# Side-chain edits in a minibinder for a Telluribacter response regulator

A phenylalanine on one of the target's helices marked the site, with acidic, aliphatic and aromatic binder side chains gathered around it in the starting design. The target was a response regulator from Telluribacter, or possibly one domain of it, and the binder was a helical protein of 68 residues. All structures and changes in binding described here were computed from predicted interfaces, and none was measured.

Target sequence: MIKNLLIIDDDPHSVELTEHVVRDYQFAEKIKVLANGREGLSYFNLLATEPNVPAPELVILDLYMPIMNGWEFLDAFSIRYRDRFPQTCFCLLSASKSPEDKLKSLSYSCVIYLINKPIAARHLGFLEKFLQSRSQLFLNTGEKWE

Starting design: MKDEFFAFFSDDPEFKRLLKKNPEALLTYFRNHEGLFAAYLEPSLYEKMKEAVENGDGKEMFDLIFDQ

Backbone model:
């Protein structure tokens, strides 16, 4: 079970479904929901200035949103915040099947996976194992210099 | 789960065709997530993929992923 999950998705039906699957799986202790990429950037700016607020271990990010879409957010996050939040991973959600989007996702170091909606328990099982193996790596490295 | 990891690549024949034309993307993905590959793969397969990445051999990486 991860501690902090962030969902960035403008569609209330998509958010409701995602939250339901996440809670039913017991995937995360805390869930925060934001409606677009601009709200996402504002939130990471807050995290950068508030060291007592824990960063999310996973962001479930919808690609197609108004105001600032998921790609625009990832570009800005990669430039501004990636180095400050090396433990934050992204899983992309897409309503449409696009092999071009899947290929593009491989180029983002913070992106670990892309799911064609709807998200399901099998996807959370994979993400949990990924995050556990990444957490083990950070624990080994972090303990040596903390 | 090995099946879920490879399903990410193999579930979409159009994605496979696109990767065959752009195998460098697989080198980038491995470099970004080496811990994932180390955790999910049999050690011998991981070492073959690591060697392919060190050689810059995207075509070999493609073959290793899709010949499983």
């Amino acid at each position: 079970m991860i501690k902090n999950l962030l969902i960035i998705d403008d569609d209330p039906h998509s958010v409701e479904l995602t939250e339901h699957v996440v809670r039913d799986y017991q995937f995360a202790e805390k869930i925060k929901v934001l409606a677009n990429g601009r709200e996402g950037l504002s939130y990471f700016n807050l995290l950068a200035t508030e060291p007592n607020v824990p960063a999310p271990e996973l962001v479930i990010l919808d690609l197609y949103m108004p105001i600032m879409n998921g790609w625009e957010f990832l570009d800005a996050f990669s430039i501004r915040y990636r180095d400050r939040f090396p433990q934050t991973c992204f899983c992309l959600l897409s309503a449409s099947k696009s092999p071009e989007d899947k290929l593009k996702s491989l180029s983002y170091s913070c992106v670990i996976y892309l799911i064609n909606k709807p998200i399901a328990a099998r996807h959370l099982g994979f993400l949990e194992k990924f995050l556990q193996s990444r957490s083990q790596l950070f624990l080994n490295t972090g303990e040596k210099w903390e | 789960m090995k099946d879920e990891f490879f399903a990410f690549f193999s579930d979409d024949p159009e994605f496979k065709r696109l990767l065959k034309k752009n195998p460098e993307a697989l080198l980038t993905y491995f470099r970004n997530h080496e811990g994932l590959f180390a955790a999910y793969l049999e050690p011998s397969l991981y070492e073959k993929m690591k060697e392919a990445v060190e050689n810059g051999d995207g075509k070999e990486m493609f073959d290793l992923i899709f010949d499983q």

Residues numbered up to 68 below belong to the binder, and all higher numbers to the target. Each trial was made from, and compared with, the best design so far.

## Trial 1: E4I, L18K, Y29N

Glu4 hydrogen-bonded to Tyr113 and lay against Phe126, the site's phenylalanine. Leu18 touched Pro99 and Glu100, while Tyr29 covered Leu106 and bonded to the Ile112 backbone. The predicted effect on affinity was strongly detrimental. No reliable pose emerged, so any explanation is tentative, but isoleucine cannot form the glutamate's hydrogen bond and asparagine lacks the tyrosine's reach.

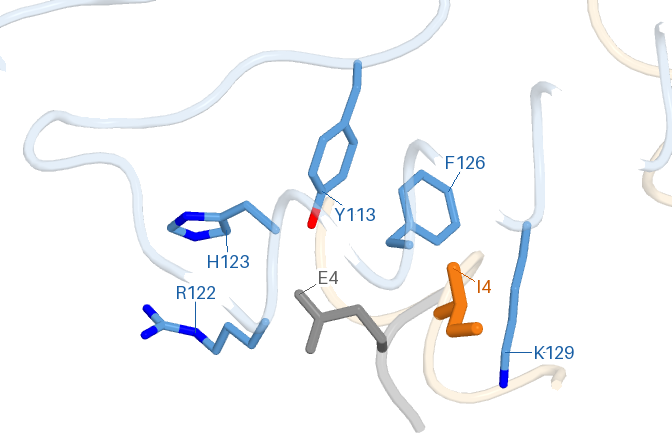
E4I laid onto the earlier pose near Tyr113, Arg122 and Phe126, with the old side chain gray, the new one orange and target residues blue. Dashes in these pictures mark polar contacts in a single prediction; the description keeps to bonds found in a majority of the models.

## Trial 2: F8Y, D12S, F15V

Phe8 sat among Lys102, Leu106, Tyr113 and Leu114, Asp12 touched Lys97, and Phe15 spanned Pro99, Lys102 and Leu103. These edits were predicted to impair binding. Tyr8 added a hydrogen bond to the Leu114 backbone, but Ser12 had no stable partner and Val15 fell short of Leu103. The lost packing may have outweighed the new bond.

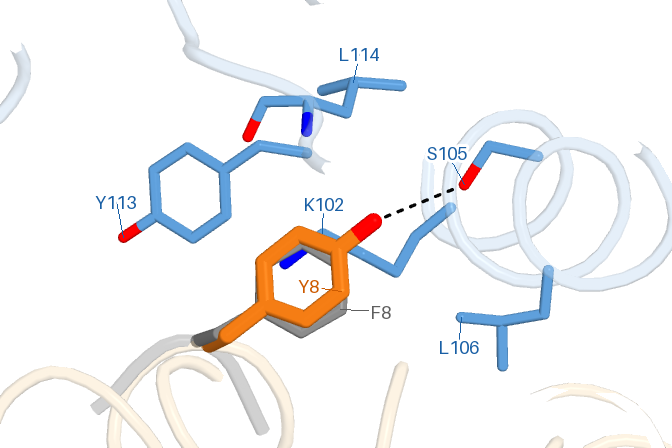
F8Y beside Lys102, Leu106, Tyr113 and Leu114.

## Trial 3: F5K, L26T, H33L

Phe5 rested on Phe126, and Leu26 had no regular target partner. His33, in a loop, bonded to the Val111 backbone and touched Ile112 and Phe130. The modelled consequence for complex formation was a large loss, and the binder could not be placed with confidence. Leucine's lack of a polar group, a new charge beside Phe126, or disturbed packing within the binder could each have contributed.

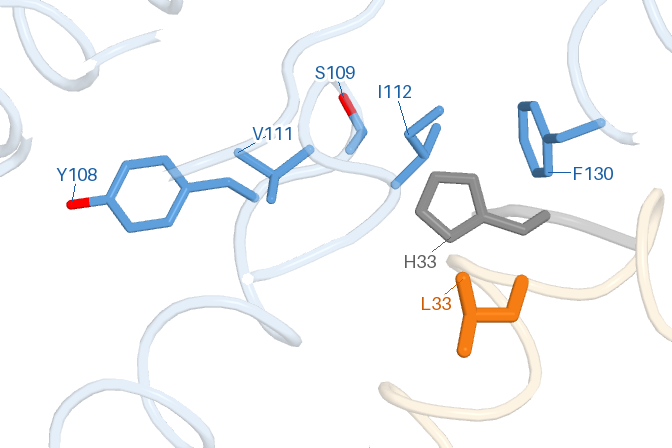
H33L laid onto the earlier pose near Val111, Ile112 and Phe130.

## Trial 4: D11N, N22D, Y40E

Asp11 grazed Lys97, and Asn22 touched Leu103. Tyr40 lay against Phe126 and Lys129 and bonded to the Phe126 backbone. The expected effect on affinity was severely detrimental, again without a dependable pose. Carboxylates next to Leu103 and Phe126 would plausibly be costly, since nonpolar surfaces cannot replace the water around a charge.

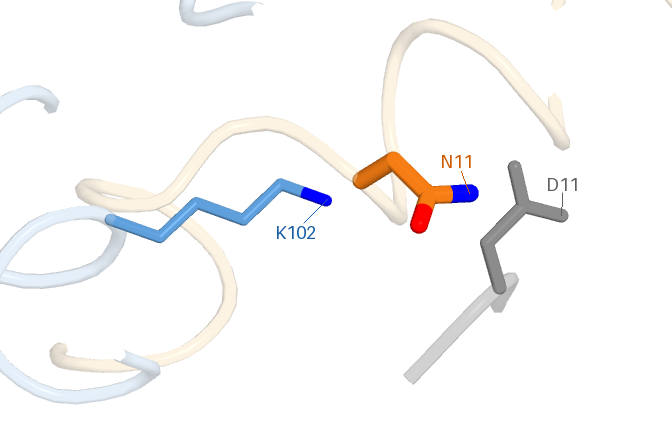
D11N laid onto the earlier pose near Lys102.

## Trial 5: E14A, N32V, L36I

Glu14 touched Pro99, Asn32 touched Ser109, and Leu36 bridged Phe126 and Phe130. Swapped into the best design so far, the edits weakened predicted binding. Ala14 and Val32 kept the same partners, whereas Ile36 reached only Phe130. These small differences did not clearly explain the result.

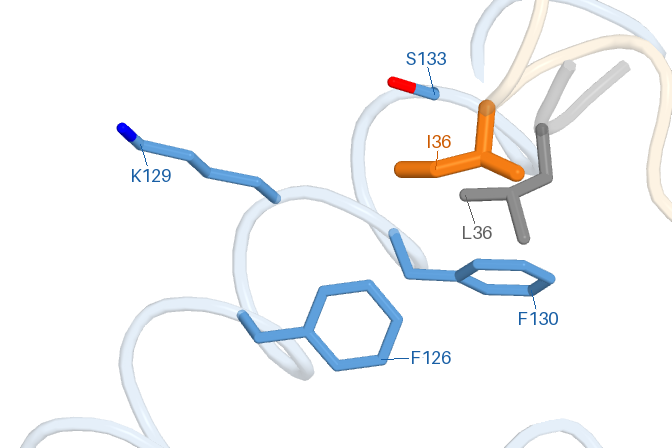
L36I near Phe126 and Phe130.

## Trial 6: F15L, N32Q, Y40H

Phe15 covered Pro99, Lys102 and Leu103, Asn32 met Ser109, and Tyr40 engaged Phe126 and Lys129. Complex formation suffered a large predicted loss. Gln32 stayed on Ser109, but Leu15 left Pro99 and His40 moved to bond with Ser133. Phe5 and Phe8 also lost contacts, suggesting that the smaller side chains at 15 and 40 seated the binder less well.

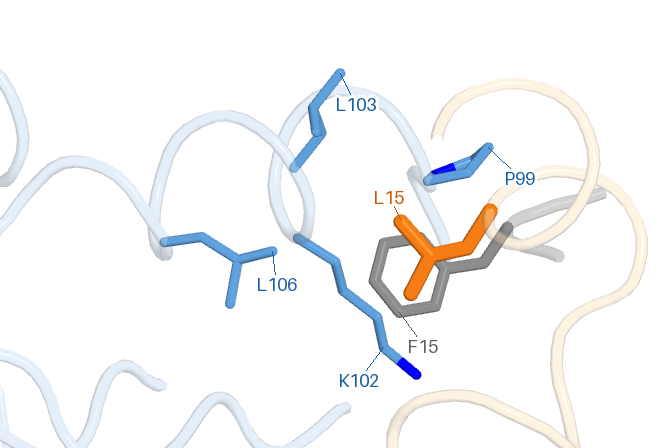
F15L near Pro99, Lys102 and Leu103.

## Trial 7: F8Y, N32F

Phe8 lay between Lys102, Leu106, Tyr113 and Leu114, and Asn32 reached only Ser109. The computed effect on affinity was beneficial, and both edits were carried forward. Tyr8 gave up Leu106 and its packing on Leu114 but bonded to the Leu114 backbone, Phe32 spread over Ser107, Tyr108 and Ser109, and Asp12 formed a salt bridge with Lys97. A hydroxyl suited to an available backbone group and a ring covering more surface both offered plausible gains, though neither was tested alone.

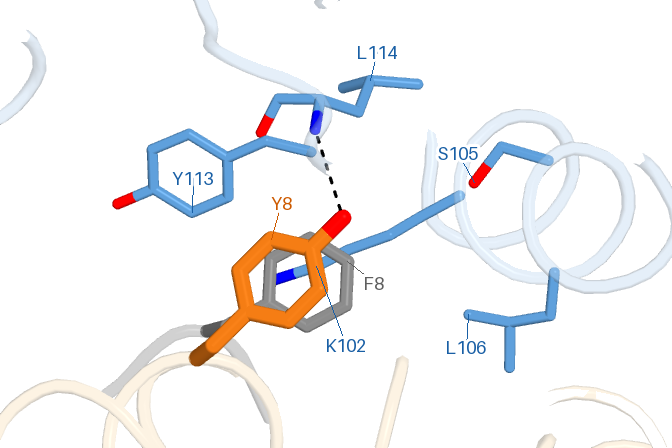
F8Y with Lys102, Tyr113 and Leu114.

## Trial 8: E4R, D12T, F15M

Glu4 now only brushed Phe126, Asp12 paired with Lys97, and Phe15 held Pro99, Lys102 and Leu103. The edits were predicted to impair binding sharply. Arg4 and Thr12 found no lasting partners, and Met15 missed Leu103. Removing acids from a site bordered by lysines and arginine probably hurt, despite a new salt bridge from Asp11 to Lys102.

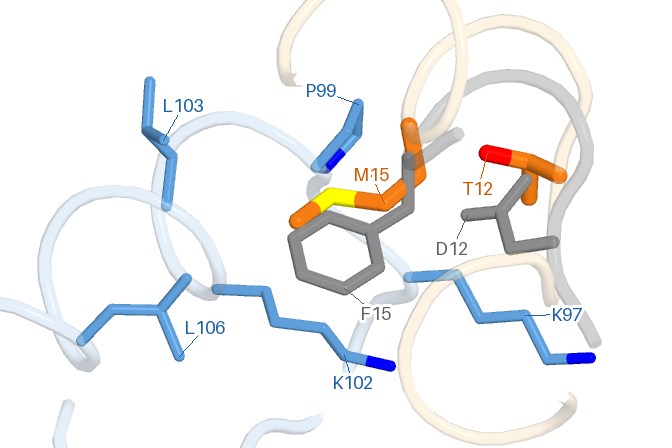
F15M and D12T near Lys97, Pro99, Lys102 and Leu103.

## Trial 9: E4P, G35Y, L36I

Glu4 and Gly35 made only glancing contact with Phe126 and Leu137, respectively, and Leu36 touched Phe130. The model showed essentially no difference in complex formation, and the edits were not kept. Pro4 rested on Phe126, Tyr35 reached Arg134 and Leu137, and Ile36 stayed on Phe130. The added peripheral contact either brought little or was offset by the other edits.

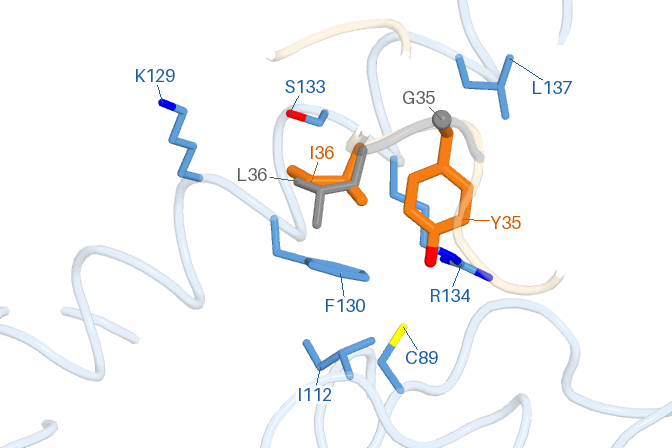
G35Y and L36I near Phe130, Arg134 and Leu137.

## Trial 10: L18Y, G35L, Y40I

Leu18 touched Pro99 and Glu100, Gly35 skimmed Leu137, and Tyr40 lay along Lys129 and bonded to its backbone. The predicted effect on affinity was detrimental. Tyr18 kept its partners and Leu35 met Leu137, but Ile40, shorter and without a hydroxyl, lost touch with the target. Asp12 also left Lys97 and Phe15 left Pro99, perhaps because the larger residue at 18 crowded them.

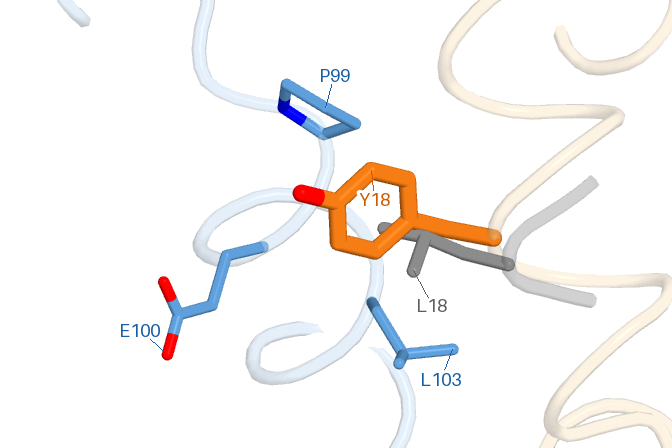
L18Y near Pro99, Glu100 and Leu103.

## Trial 11: E14D, E34P, L41V

Glu14 touched Pro99, while Glu34 and Leu41 had no consistent target contacts. Introduced together, the edits boosted predicted binding, and all were carried forward. Asp14 stayed on Pro99, Pro34 met Trp145, and Val41 remained off the target. Leu36 and Tyr40 returned to Phe126, although the Asp12 salt bridge and the His33 contact with Phe130 lapsed. Proline packs well against aromatic rings and may have steadied the start of the fourth helix, but its contribution was not isolated.

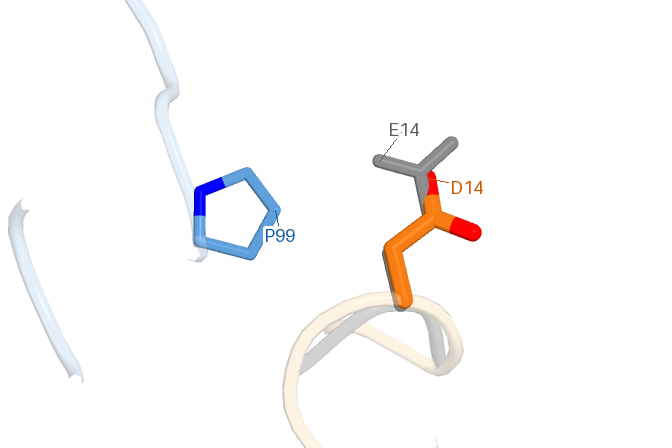
E14D beside Pro99.

## Trial 12: F15L, L18V

Phe15 lay across Pro99, Lys102 and Leu103, next to Leu18 on Pro99 and Glu100. The computed consequence for the complex was a loss. Leu15 no longer reached Leu103, Val18 exchanged Glu100 for Leu103, and Tyr8 lost its backbone hydrogen bond to Lys102. The smaller pair probably covered this target helix less fully.

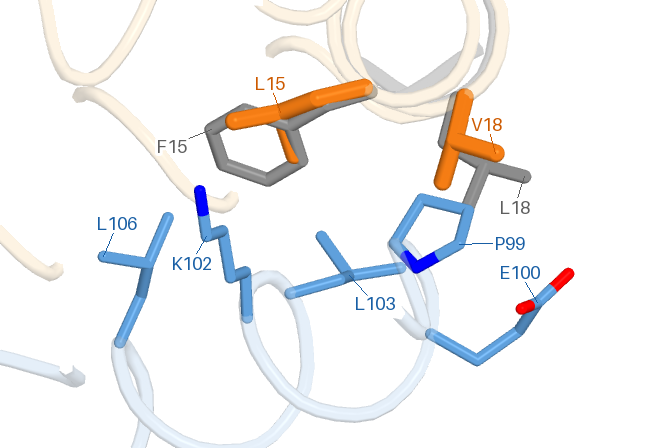
F15L and L18V near Pro99, Glu100, Lys102 and Leu103.

## Trial 13: F5V, L36I

Phe5 and Leu36 both touched Phe126, and Leu36 also met Phe130. Little or no effect on affinity was expected, and the edits were set aside. Val5 only grazed Phe126, and Ile36 and Tyr40 left it. New contacts, including Phe9 on Leu106 and Asp12 with Lys97, may have compensated.

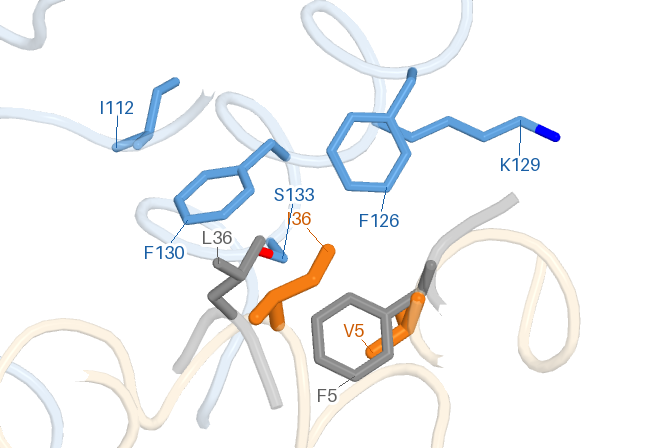
L36I and F5V near Phe126 and Phe130.

## Trial 14: E4D, L18F

Glu4 now bonded to Tyr113, formed a salt bridge with Arg122 and touched Phe126, while Leu18 lay on Pro99 and Glu100. The pair reduced predicted binding. Asp4 kept the charge but none of the contacts, apparently being too short. Phe18 retained its partners, but Phe15 lost Pro99, as it had beside Tyr18.

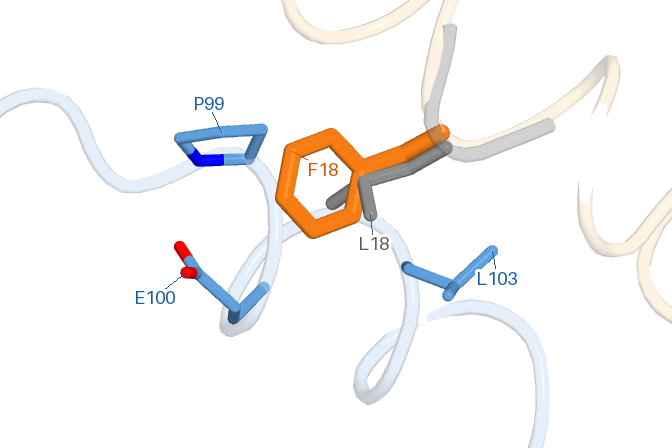
L18F near Pro99, Glu100 and Leu103.

## Trial 15: Y8L, F15V, Y29L

Tyr8 touched Lys102, Tyr113 and Leu114 and bonded to the Leu114 backbone. Phe15 spanned Pro99, Lys102 and Leu103, and Tyr29 linked Leu106 with the Ile112 backbone. A large loss in complex formation was predicted. Leu8 touched only Tyr113 and Phe126, Val15 missed Leu103, and Leu29 kept only Leu106. Removing these rings and both hydroxyls probably sacrificed surface coverage and polar anchoring together.

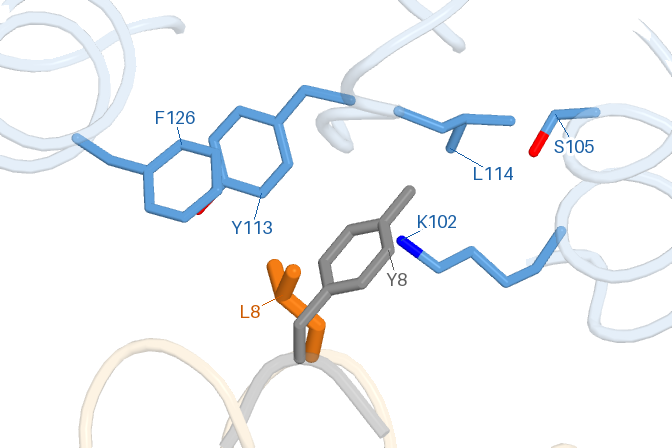
Y8L near Lys102, Tyr113, Leu114 and Phe126.

## Trial 16: F15D, L36I

Phe15 covered Pro99, Lys102 and Leu103, and Leu36 bridged Phe126 and Phe130. The modelled effect on affinity was detrimental. Ile36 kept both partners, while Asp15 traded Pro99 and Leu103 for a salt bridge with Lys102. Because L36I had appeared in two neutral trials, the likelier cause was that an ion pair could not replace the nonpolar packing.

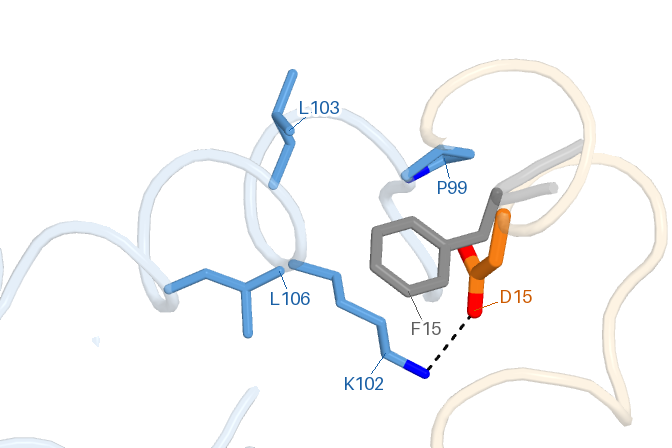
F15D near Pro99, Lys102 and Leu103.

## Trial 17: Y8V, H33W

Tyr8 engaged Lys102, Tyr113 and Leu114. His33 bonded to the backbone of Ser109 and Val111 and touched Ile112. The edits were predicted to weaken binding. The binder shifted, placing Val8 against Tyr113 and Phe126, and Trp33 against Cys89, Phe130 and Arg134. New salt bridges apparently did not make up for the lost hydrogen bonds or for Leu36 and Tyr40 leaving Phe126.

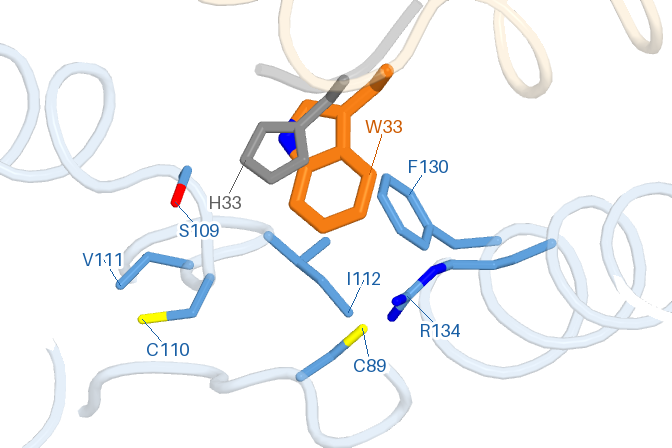
H33W near Cys89, Val111, Phe130 and Arg134.

## Trial 18: Y8L, F15Y, P34Y

Tyr8 bonded to Lys102 and Leu114, Phe15 lay on Pro99, Lys102 and Leu103, and Pro34 touched Trp145. The predicted consequence for the complex was a loss. Tyr15 preserved its packing and Tyr34 added Leu137 and Glu143, but Leu8 again touched only Tyr113 and Phe126. The contacts pointed toward position 8, although the other edits could not be excluded.

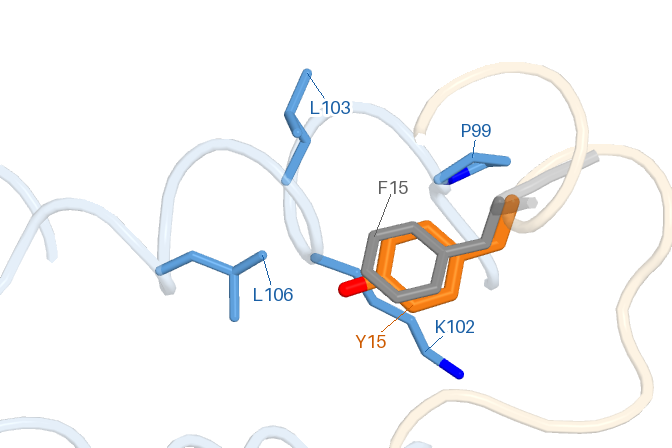
F15Y near Pro99, Lys102 and Leu103.

## Trial 19: F5Y, Y29F

Phe5 rested on Phe126, and Tyr29 covered Leu106 while bonding to the Ile112 backbone. The expected effect on affinity was detrimental, despite new contacts elsewhere with Trp145. Both rings kept their packing, but Phe29 could not form the hydrogen bond. That loss was the simplest explanation, though the added hydroxyl at position 5 might also have mattered.

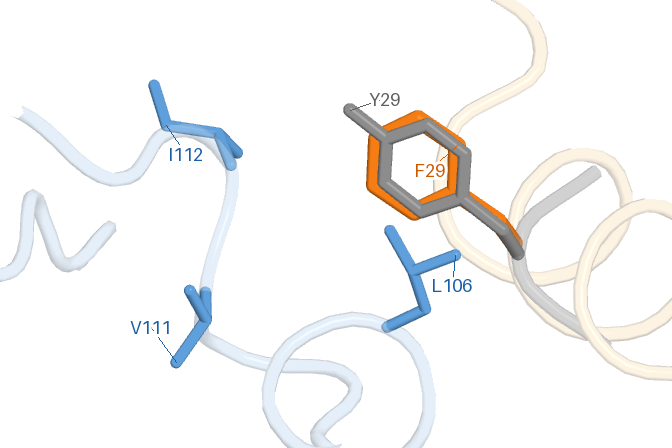
Y29F near Leu106, Val111 and Ile112.

## The resulting design

The best design overall came from trial 11 and carried F8Y, E14D, N32F, E34P and L41V. Its predicted binding was far better than that of the starting design, and its interface was modelled with confidence.

Final sequence: MKDEFFAYFSDDPDFKRLLKKNPEALLTYFRFHPGLFAAYVEPSLYEKMKEAVENGDGKEMFDLIFDQ

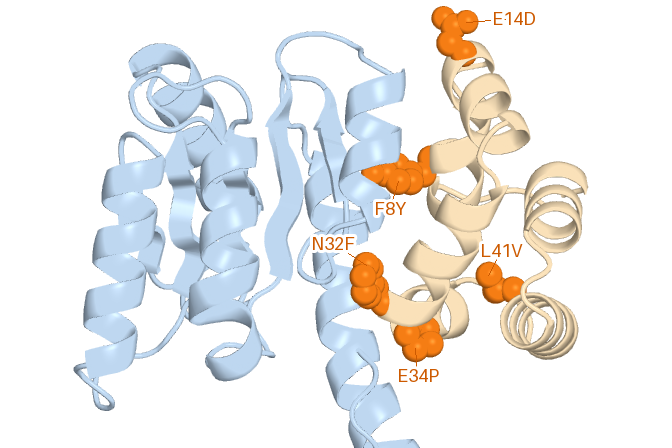
The final complex, with the target pale blue, the binder pale orange and side chains that differ from the start shown as orange spheres.

## What the target wants from a binder

The predictions favored side chains that combined packing with hydrogen bonds to the target's backbone: Tyr8 at Leu114, Tyr29 at Ile112, His33 at Ser109 and Val111, and Tyr40 at Phe126. They also favored phenylalanine at 15 across Pro99, Lys102 and Leu103, with a medium-sized leucine beside it at 18. Phe32 over Ser107 to Ser109 and Pro34 against Trp145 accompanied the gains. Positions 5 and 36 suited nonpolar residues, with some freedom in shape. Glutamate at 4 reached Tyr113 and Arg122 where aspartate did not, although proline was tolerated there in an earlier background.

The predictions argued against shrinking the rings at 8, 15, 29 and 40, placing charges against nonpolar patches, or relying on extra peripheral contacts to make up for central ones. Since every trial combined edits, these preferences remain inferences from recurring patterns.